The starting design is an antibody Fv modelled against an OmpA family protein from Acetobacteraceae. It lays its CDR-H3 along a target helix, with the light chain reaching the same helix alongside.

Target: MRRLSCLVGFCLLSGCATFDGAPDTVGRKYVVFFTKGSASITGSGTGVVSHAAIAAKRSADYSVLVEGYAAANGDHDSEVLLSHARTEAVAAALRADGVEGSRIHEDPRPPSNEDRGVAARRVEIGFVSP

Starting design: VH: EVQLVESGGGLVQPGGSLRLSCAASGFTFSDVFMNWVRQAPGKGLEWVGEIRTKSNSYTTHYAESVKGRFTISRDDSKNSLYLQMNSLKTEDTAVYYCARRLTIEVDGVSLYWFFGPWGQGTTVTVSS VL: DIVMTQTPLSLSVTPGQPASISCKSSQSLLAPFGIIYLNWVLQKPGQSPQRLIYEASNRDSGVPDRFSGSGSGTDFTLKISRVEAEDVGVYYCMQSRELATFGQGTKLEIK

Co-folded model of the target and the binder:
């Protein structure tokens, strides 16, 4: 079992990060959403990357996993391209915000029908213990 | 399913003309660049030309070997790509494939992608 | 035009043995955001070309893991760890950074 957020005993304050200054990146995911057909980071996505970069720098022992997602609808090659481009755009933005490239692991995932619509157009930023 | 079907090949004399078509389905044809690639008997793949999208003013580019003789056009309402070949030469003998090229824009930068899938090809033979 | 140069132009390989194909481009194929405009295409006998590897190292859907691509900048390699009879055909590297251009092709045969 990896870092699993637990509703009992670990956070009696209903999902709050610890109050003692321990890294709050454990078990957290930062999510950047994209508009249809785009891999540009705009609007609130820029803030999400900035917050993820701050969390990454506070948690120097952790690797940063950048997972790109796409829907399995219509044009497979287009969705593969978007998954890759979105993943790299977020990874590049993390590097620009000071995250060491050696800590960033890009995982553009195959198109999947598990998420629909807007939810499928995203990149998740997570943290993995060594 | 993404499909590309070439047609219009045949036997033609040197100096003659021929028009090839490529019917597309299974994707948004108007959003992608379209290409012609040919393969002479026993030879490798040779790029012939590209036509871009309406947002790129349908600009065209050609290999030097065909420039001035070949014209690429498209009809987005019919999901169709065309190759008009004039002043044909024996060295134009080949199987002609159409293929798409995907593009994406990231932060104002245009990125280009590998093209495919390919059609089955249509054979042009230029011979007296 | 970006010139793509493949070596060797022909390979004859005993089944189960590895194969390696080199591709050099006349200009860097590295794009912004770490994208690499190098692709590998396989044309099996009597068939249309098909994508094998994209962005230098990513296998297309359905491509066996015995195929691997590597390289950056101007020097690229396609490796087959154990050649099988179904791998016969002509392998092309191609670039899509600008207007597409192809290497000369490498014909793979089984001995």
């Amino acid at each position: 079992m990896r870092r699993l957020s637990c509703l009992v005993g670990f956070c009696l304050l209903s999902g709050c990060a610890t109050f003692d200054g321990a890294p709050d990146t454990v078990g957290r995911k930062y999510v950047v959403f994209f508009t249809k057909g785009s891999a540009s980071i705009t609007g609130s996505g820029t803030g999400v990357v900035s917050h993820a970069a701050i969390a990454a720098k506070r948690s120097a022992d952790y690797s940063v996993l950048v997972e790109g997602y796409a829907a399995a609808n219509g044009d497979h090659d287009s969705e593969v391209l978007l998954s890759h481009a979105r993943t790299e755009a977020v990874a590049a933005a993390l590097r620009a915000d000071g995250v060491e490239g050696s800590r960033i692991h890009e995982d553009p995932r195959p198109p999947s029908n598990e998420d629909r619509g807007v939810a499928a157009r995203r990149v998740e930023i997570g943290f993995v213990s060594p | 399913e993404v499909q590309l079907v070439e047609s219009g090949g045949g036997l033609v004399q040197p100096g003659g003309s021929l028009r090839l078509s490529c019917a597309a389905s299974g994707f948004t044809f108007s959003d992608v660049f379209m290409n012609w690639v040919r393969q002479a008997p026993g030879k490798g793949l040779e790029w012939v030309g590209e036509i871009r999208t309406k947002s790129n003013s349908y600009t065209t580019h050609y290999a030097e070997s065909v420039k001035g003789r070949f014209t690429i056009s498209r009809d987005d309402s019919k999901n169709s790509l065309y190759l008009q070949m004039n002043s044909l030469k024996t060295e134009d003998t080949a199987v002609y494939y159409c293929a798409r090229r995907l593009t994406i824009e990231v932060d104002g930068v245009s990125l280009y992608w590998f093209f495919g899938p390919w059609g089955q090809g249509t054979t042009v033979t230029v011979s007296s | 035009d970006i010139v793509m140069t493949q070596t060797p132009l022909s390979l004859s390989v005993t089944p189960g043995q590895p194969a390696s194909i080199s591709c050099k481009s006349s200009q860097s194929l590295l794009a912004p955001f770490g994208i690499i405009y190098l692709n590998w295409v396989l044309q099996k006998p009597g068939q249309s070309p098909q994508r094998l590897i994209y962005e230098a190292s990513n296998r297309d859907s359905g491509v066996p893991d015995r195929f691997s691509g590597s390289g950056s900048g101007t020097d690229f390699t396609l490796k087959i760890s154990r050649v099988e009879a179904e791998d016969v055909g002509v392998y092309y590297c191609m670039q899509s950074r600008e207007l597409a251009t192809f290497g000369q092709g490498t014909k793979l045969e089984i001995k």

All structures and binding outcomes here are computational estimates, and none has been measured. Numbering is sequential along each chain; binder residues are marked HC (heavy) or LC (light), and unmarked residues belong to the target.

At the acidic start of the helix, HC Arg100 forms salt bridges with Asp75 and Asp77. LC Arg51 also pairs with Asp77, while LC Asp60 puts a like charge nearby. HC Leu102, HC Ile104, HC Trp113 and LC Tyr54 cover the stretch from Asp77 to Leu82, and LC Phe33 lies against Glu88 and Ala89. HC Val106 and HC Asp107 reach over to Ala39 and Ser40. This design is the first reference, and each mutant is built on and compared with the reference of the moment.

The first mutant, HC Leu102Val, shortens a side chain that rests on Asp77 and Ser78. With it installed, the binder is predicted to be far inferior. No reliable pose emerges, so I can only infer that this site prefers leucine's reach or shape. Leucine stays.

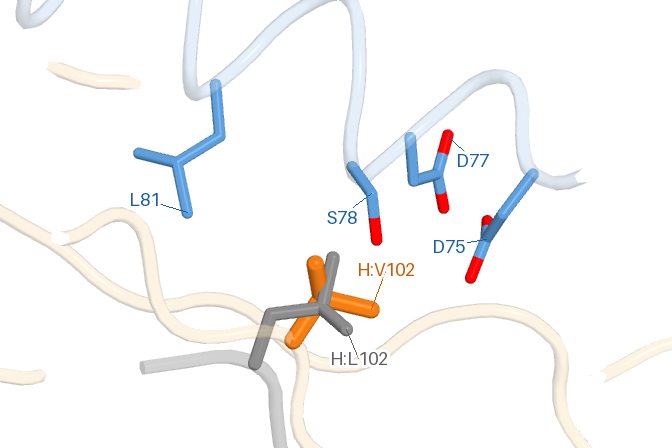
HC Leu102Val is laid onto the earlier pose, with the old side chain gray, the new one orange, and target residues Asp75, Asp77, Ser78 and Leu81 blue. Each close-up shows one of several predicted models, with close polar atoms joined by dashes; the text follows the consensus of the predictions, so the two can differ.

LC Ile35Met changes a CDR-L1 residue with no consistent target contact. The modelled complex seems more tightly bound, and this becomes the reference. Methionine just grazes Ala85 and Glu88, so its longer, flexible chain probably reaches surface that isoleucine cannot.

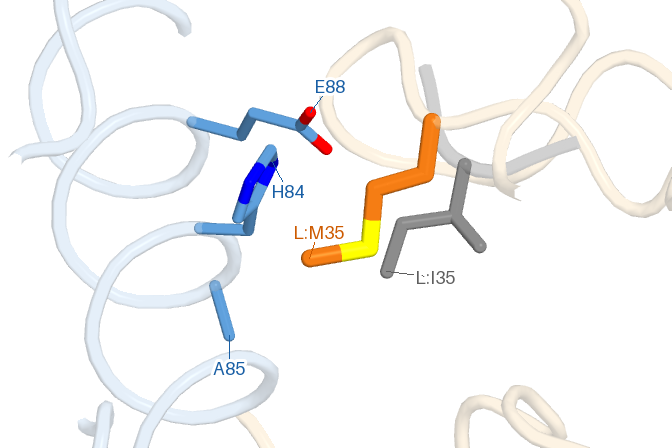
LC Ile35Met is shown with His84, Ala85 and Glu88.

HC Val106Asn and HC Asp107His come together. In the reference, the valine brushes Ala39, Ser40 and Ala89, while the aspartate hydrogen-bonds through its backbone to Ser40 and also bonds to the backbone of Ile41. The pair is predicted to be detrimental to binding and is dropped. Those hydrogen bonds may be disturbed, but the pose is uncertain and neither replacement can be singled out.

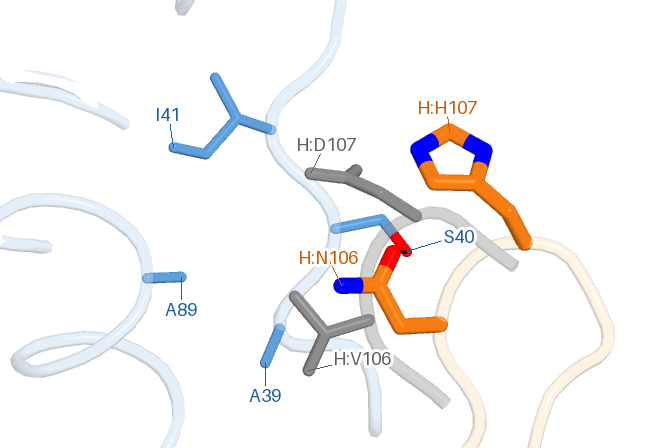
HC Val106Asn and HC Asp107His are shown with Ala39, Ser40, Ile41 and Ala89.

LC Glu55Tyr, in CDR-L2, removes a carboxylate lying close to Glu88. Once it is introduced, the computed binding becomes far tighter, giving a new reference. The tyrosine settles against His84, as does LC Met35. Trading charge repulsion for ring packing likely outweighs what is lost: the HC Arg100 bridge to Asp77, and the contacts of HC Ile104 with Ala85 and LC Phe33 with Ala92.

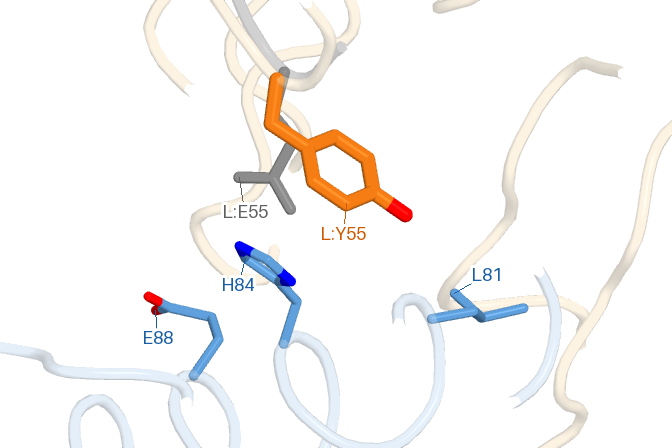
LC Glu55Tyr is shown with Leu81, His84 and Glu88.

The next mutant combines HC Phe114Arg and LC Gly34Tyr. The phenylalanine covers Asp77, Val80 and Leu81, and the glycine hardly reaches Glu88. By prediction, this mutant binds far worse, and it is set aside. The tyrosine meets Glu88 and Arg95, but the arginine only skims Asp77. Lost hydrophobic cover is a plausible cause, though replacing glycine could also strain CDR-L1.

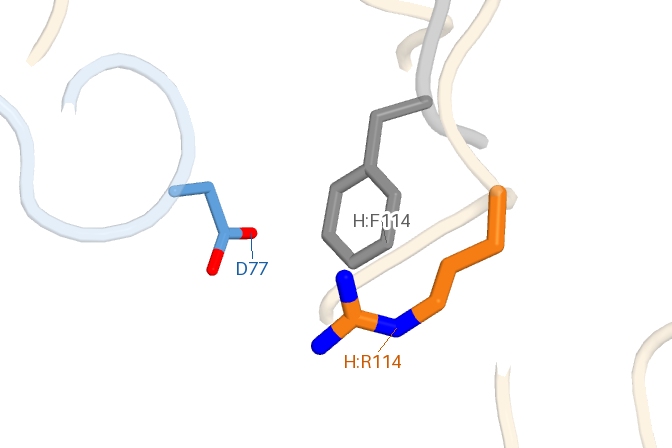
HC Phe114Arg is shown with Asp77, the old binder laid onto the new pose.

HC Tyr112Glu replaces a ring that lies on Ala85 and Glu88. The result is expected to be an inferior binder, so tyrosine stays. Glutamate finds no lasting contact, presumably because it offers less packing surface and is repelled by Glu88.

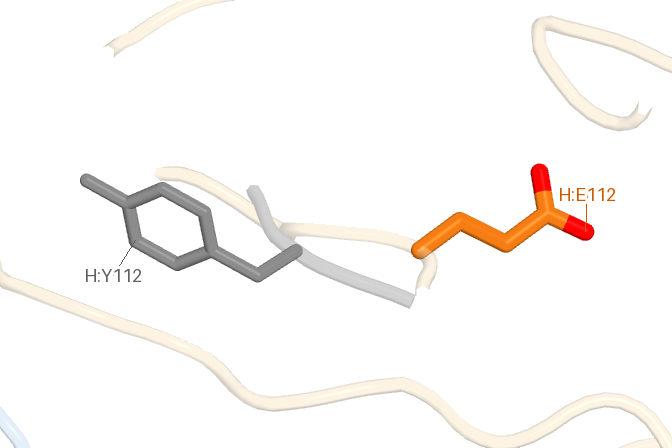
HC Tyr112Glu is shown with the old binder laid onto the new pose and no target residue close enough to draw.

LC Tyr55Pro exchanges the ring resting on His84. The modelled complex seems far more loosely bound, and the reference stands. Proline scarcely reaches His84, the pose shifts, and HC Tyr112 and HC Phe114 lose packing on the helix. Since proline is also uncharged, the tyrosine ring itself probably matters, although proline may distort the loop as well.

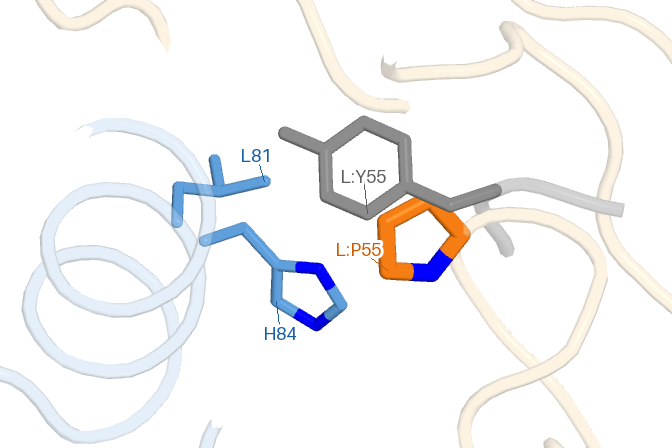
LC Tyr55Pro is shown with Leu81 and His84.

HC Pro117Tyr enlarges a residue at the base of CDR-H3 that lightly touches Asp77. It is predicted to be strongly detrimental and is not kept. Tyrosine does press against Asp77, but the binder shifts and HC Tyr112 leaves Ala85. The added bulk, or the loss of proline's rigidity, may unseat the loop.

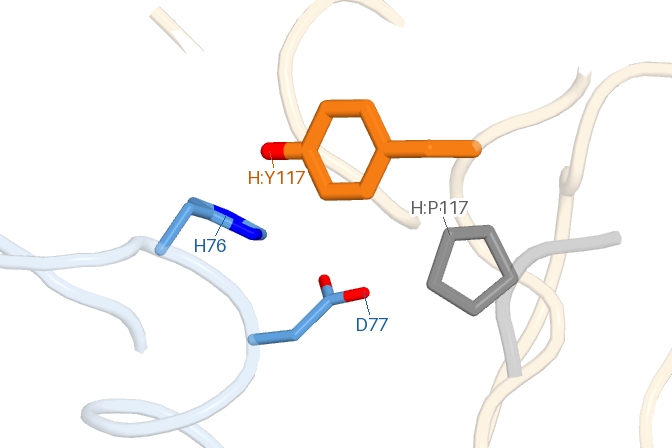
HC Pro117Tyr is shown with His76 and Asp77.

HC Arg100Lys with HC Val106His changes the salt-bridge partner of Asp75 and a valine that now grazes Ser40. With both introduced, predicted binding becomes far weaker, and neither is retained. There is no trustworthy pose to inspect. Lysine keeps the charge but may miss arginine's hydrogen-bonding geometry; the histidine could equally be responsible.

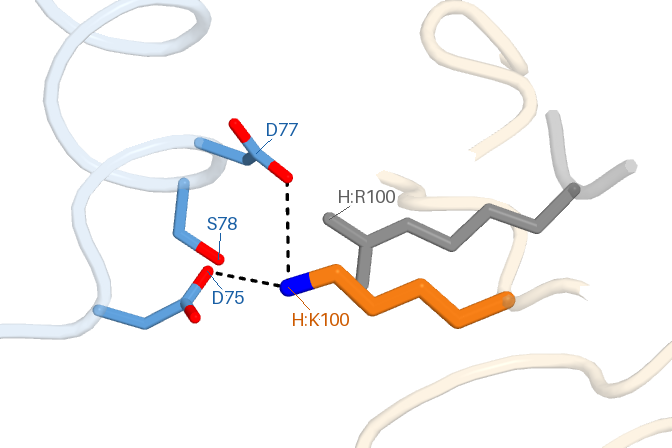
HC Arg100Lys is shown with Asp75, Asp77 and Ser78.

HC Leu102Ile puts an isomer in place of the leucine on Asp77 and Ser78. This mutant is computed to bind worse, so leucine stays again. Isoleucine touches the same residues and LC Tyr54 gains a hydrogen bond to His84, but HC Phe114 loses Val80. Valine and isoleucine both branch at the beta carbon, which suggests that this shape fits poorly here.

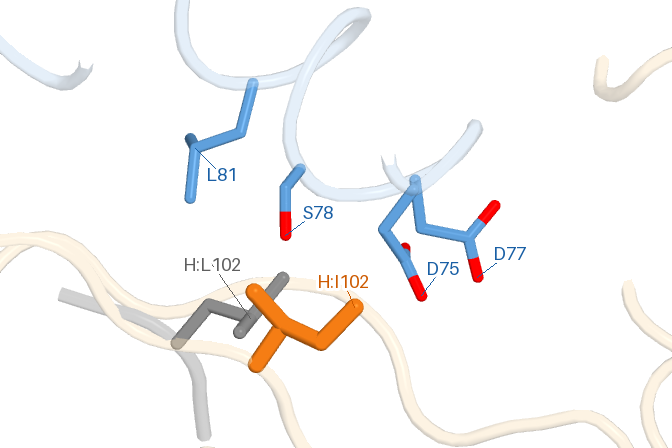
HC Leu102Ile is shown with Asp75, Asp77, Ser78 and Leu81.

LC Asn58Gln lengthens a CDR-L2 side chain at the edge of His84. The prediction is an inferior binder, leaving the reference unchanged. Glutamine makes fuller contact with His84 while LC Tyr54 loses its own, so the longer amide may displace a more useful aromatic partner.

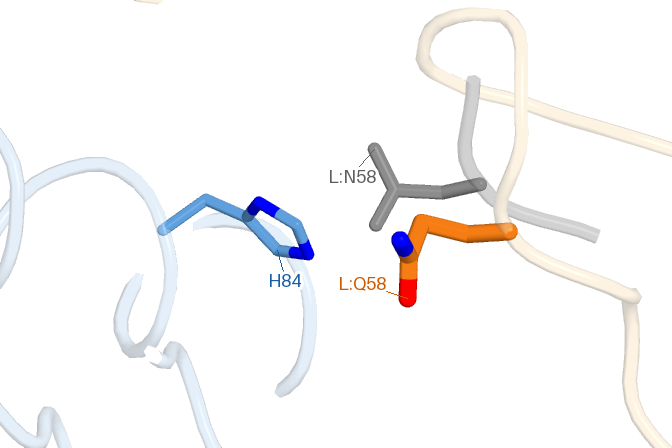
LC Asn58Gln is shown with His84.

HC Val32Tyr alters a CDR-H1 position with no regular hold on the target. The complex seems far looser in the model, and valine is retained. Tyrosine hydrogen-bonds to Asp75, but the pose moves, taking HC Tyr112 off Ala85 and HC Phe114 off Val80. The HC Arg100 bridge to Asp77 returns, as in several other poorer mutants, so these polar gains apparently cannot repay the disturbed packing.

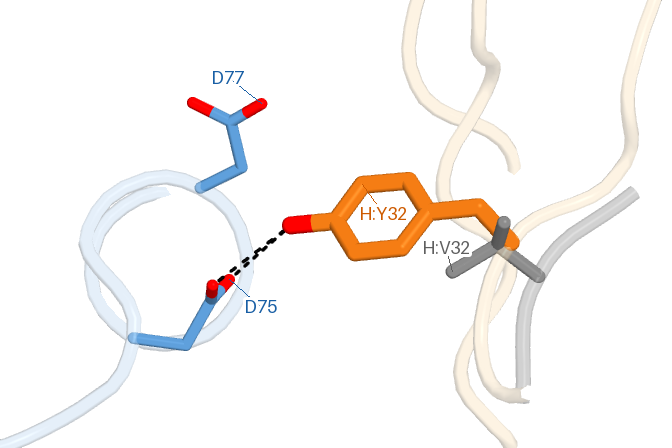
HC Val32Tyr is shown with Asp75 and Asp77, the old binder laid onto the new pose.

HC Phe115Gly removes a CDR-H3 ring that has no stable contact with the target. It is predicted to benefit binding, and the mutant becomes the reference. Glycine has no such contact either, but its neighbours rearrange. HC Ile104 moves from Leu82 to Ala85 and HC Val106 gains Ala85 and Glu88, while HC Tyr112 loses Ala85 and HC Phe114 loses Asp77. The benefit is probably indirect, with a freer loop settling differently along the helix.

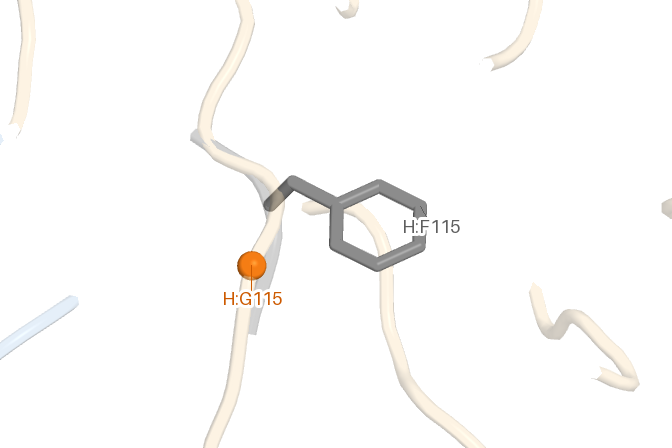
HC Phe115Gly is shown with the old binder laid onto the new pose and no target residue within drawing range.

HC Ile104Tyr enlarges a side chain sitting on Leu81 and Ala85. Computed binding becomes neither appreciably tighter nor weaker, so isoleucine stays. Tyrosine keeps those contacts, adds Ser38, Ala39 and Leu82, and hydrogen-bonds to the Ala39 backbone. The contacts do not explain why this wider footprint brings no gain.

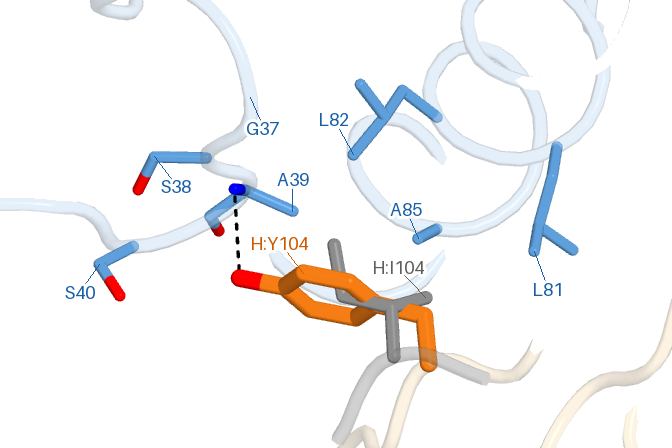
HC Ile104Tyr is shown with Gly37 through Ser40, Leu81, Leu82 and Ala85.

HC Leu111Met is paired with HC Trp113Leu. The original leucine rests on Ala85, while the tryptophan hydrogen-bonds to Asp77 and lies across Asp77, Val80 and Leu81. The mutant is expected to bind better and becomes the reference. Methionine spans His84 and Ala85, the new leucine holds Asp77 and Val80, and the backbone of HC Gly116 now hydrogen-bonds to Asp77. The loop may fit the helix more closely, but neither replacement can take the credit alone.

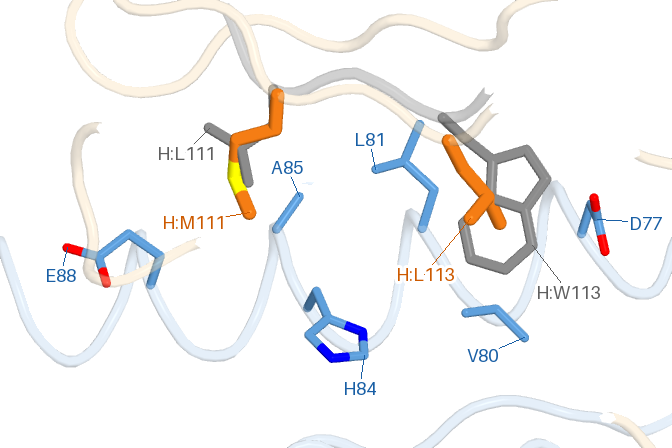
HC Trp113Leu and HC Leu111Met are shown with Asp77, Val80, Leu81, His84, Ala85 and Glu88.

LC Asn58Ser shortens the asparagine that brushes His84. With it installed, the binder is predicted to be roughly equivalent, and asparagine stays. Serine makes no persistent contact, suggesting that this position contributes little directly and tolerates a small residue better than the longer glutamine.

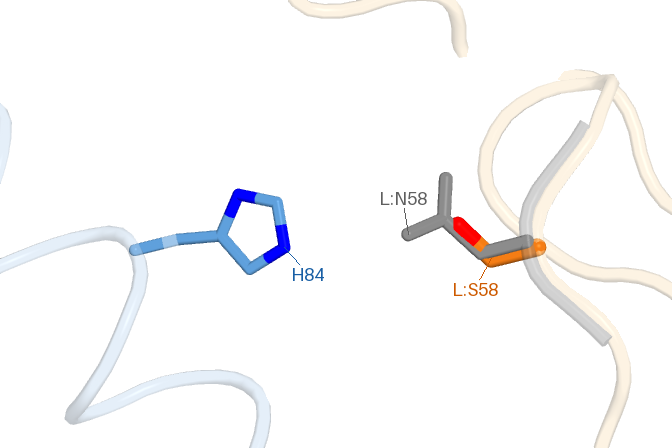
LC Asn58Ser is shown with His84.

The best design of the series carries LC Ile35Met, LC Glu55Tyr, HC Leu111Met, HC Trp113Leu and HC Phe115Gly. It is predicted to bind far better than the start, with a confidently modelled interface.

Final design: VH: EVQLVESGGGLVQPGGSLRLSCAASGFTFSDVFMNWVRQAPGKGLEWVGEIRTKSNSYTTHYAESVKGRFTISRDDSKNSLYLQMNSLKTEDTAVYYCARRLTIEVDGVSMYLFGGPWGQGTTVTVSS VL: DIVMTQTPLSLSVTPGQPASISCKSSQSLLAPFGMIYLNWVLQKPGQSPQRLIYYASNRDSGVPDRFSGSGSGTDFTLKISRVEAEDVGVYYCMQSRELATFGQGTKLEIK

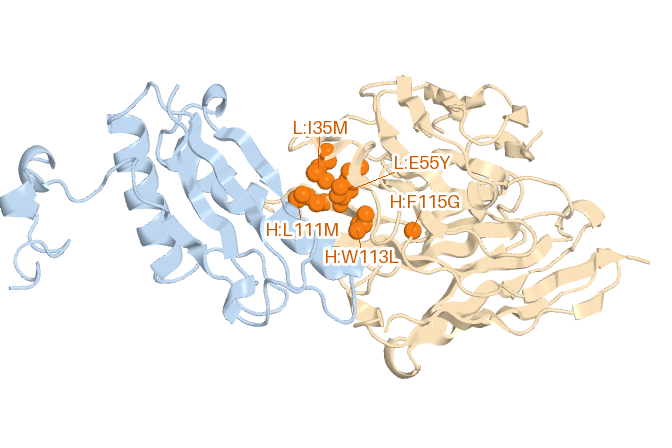
The final complex is shown with the target pale blue, the binder pale orange, and side chains that differ from the start as orange spheres.

For this target, the predictions favor a binder that meets the acidic end of the helix with positive charge and covers the rest with nonpolar side chains. HC Arg100 pairs with Asp75, while LC Arg51 and the HC Gly116 backbone hold Asp77. Leucine is preferred at HC 102, and HC Ile104, HC Val106, HC Met111 and HC Leu113 continue the cover over Val80, Leu81, Ala85 and Ala89. LC Tyr54 adds a ring on Val80, and LC Phe33 another on Glu88. His84 is best served by an aromatic at LC 55 beside a flexible methionine at LC 35. Glycine at HC 115 appears to help the loop settle, and there is some latitude for tyrosine at HC 104 or serine at LC 58.

The predictions disfavor acidic residues facing Glu88, beta-branching at HC 102, proline at LC 55 and a longer amide at LC 58. They also argue against bulky rings at HC 32 or HC 117, which gain a local contact but shift the binder on the helix.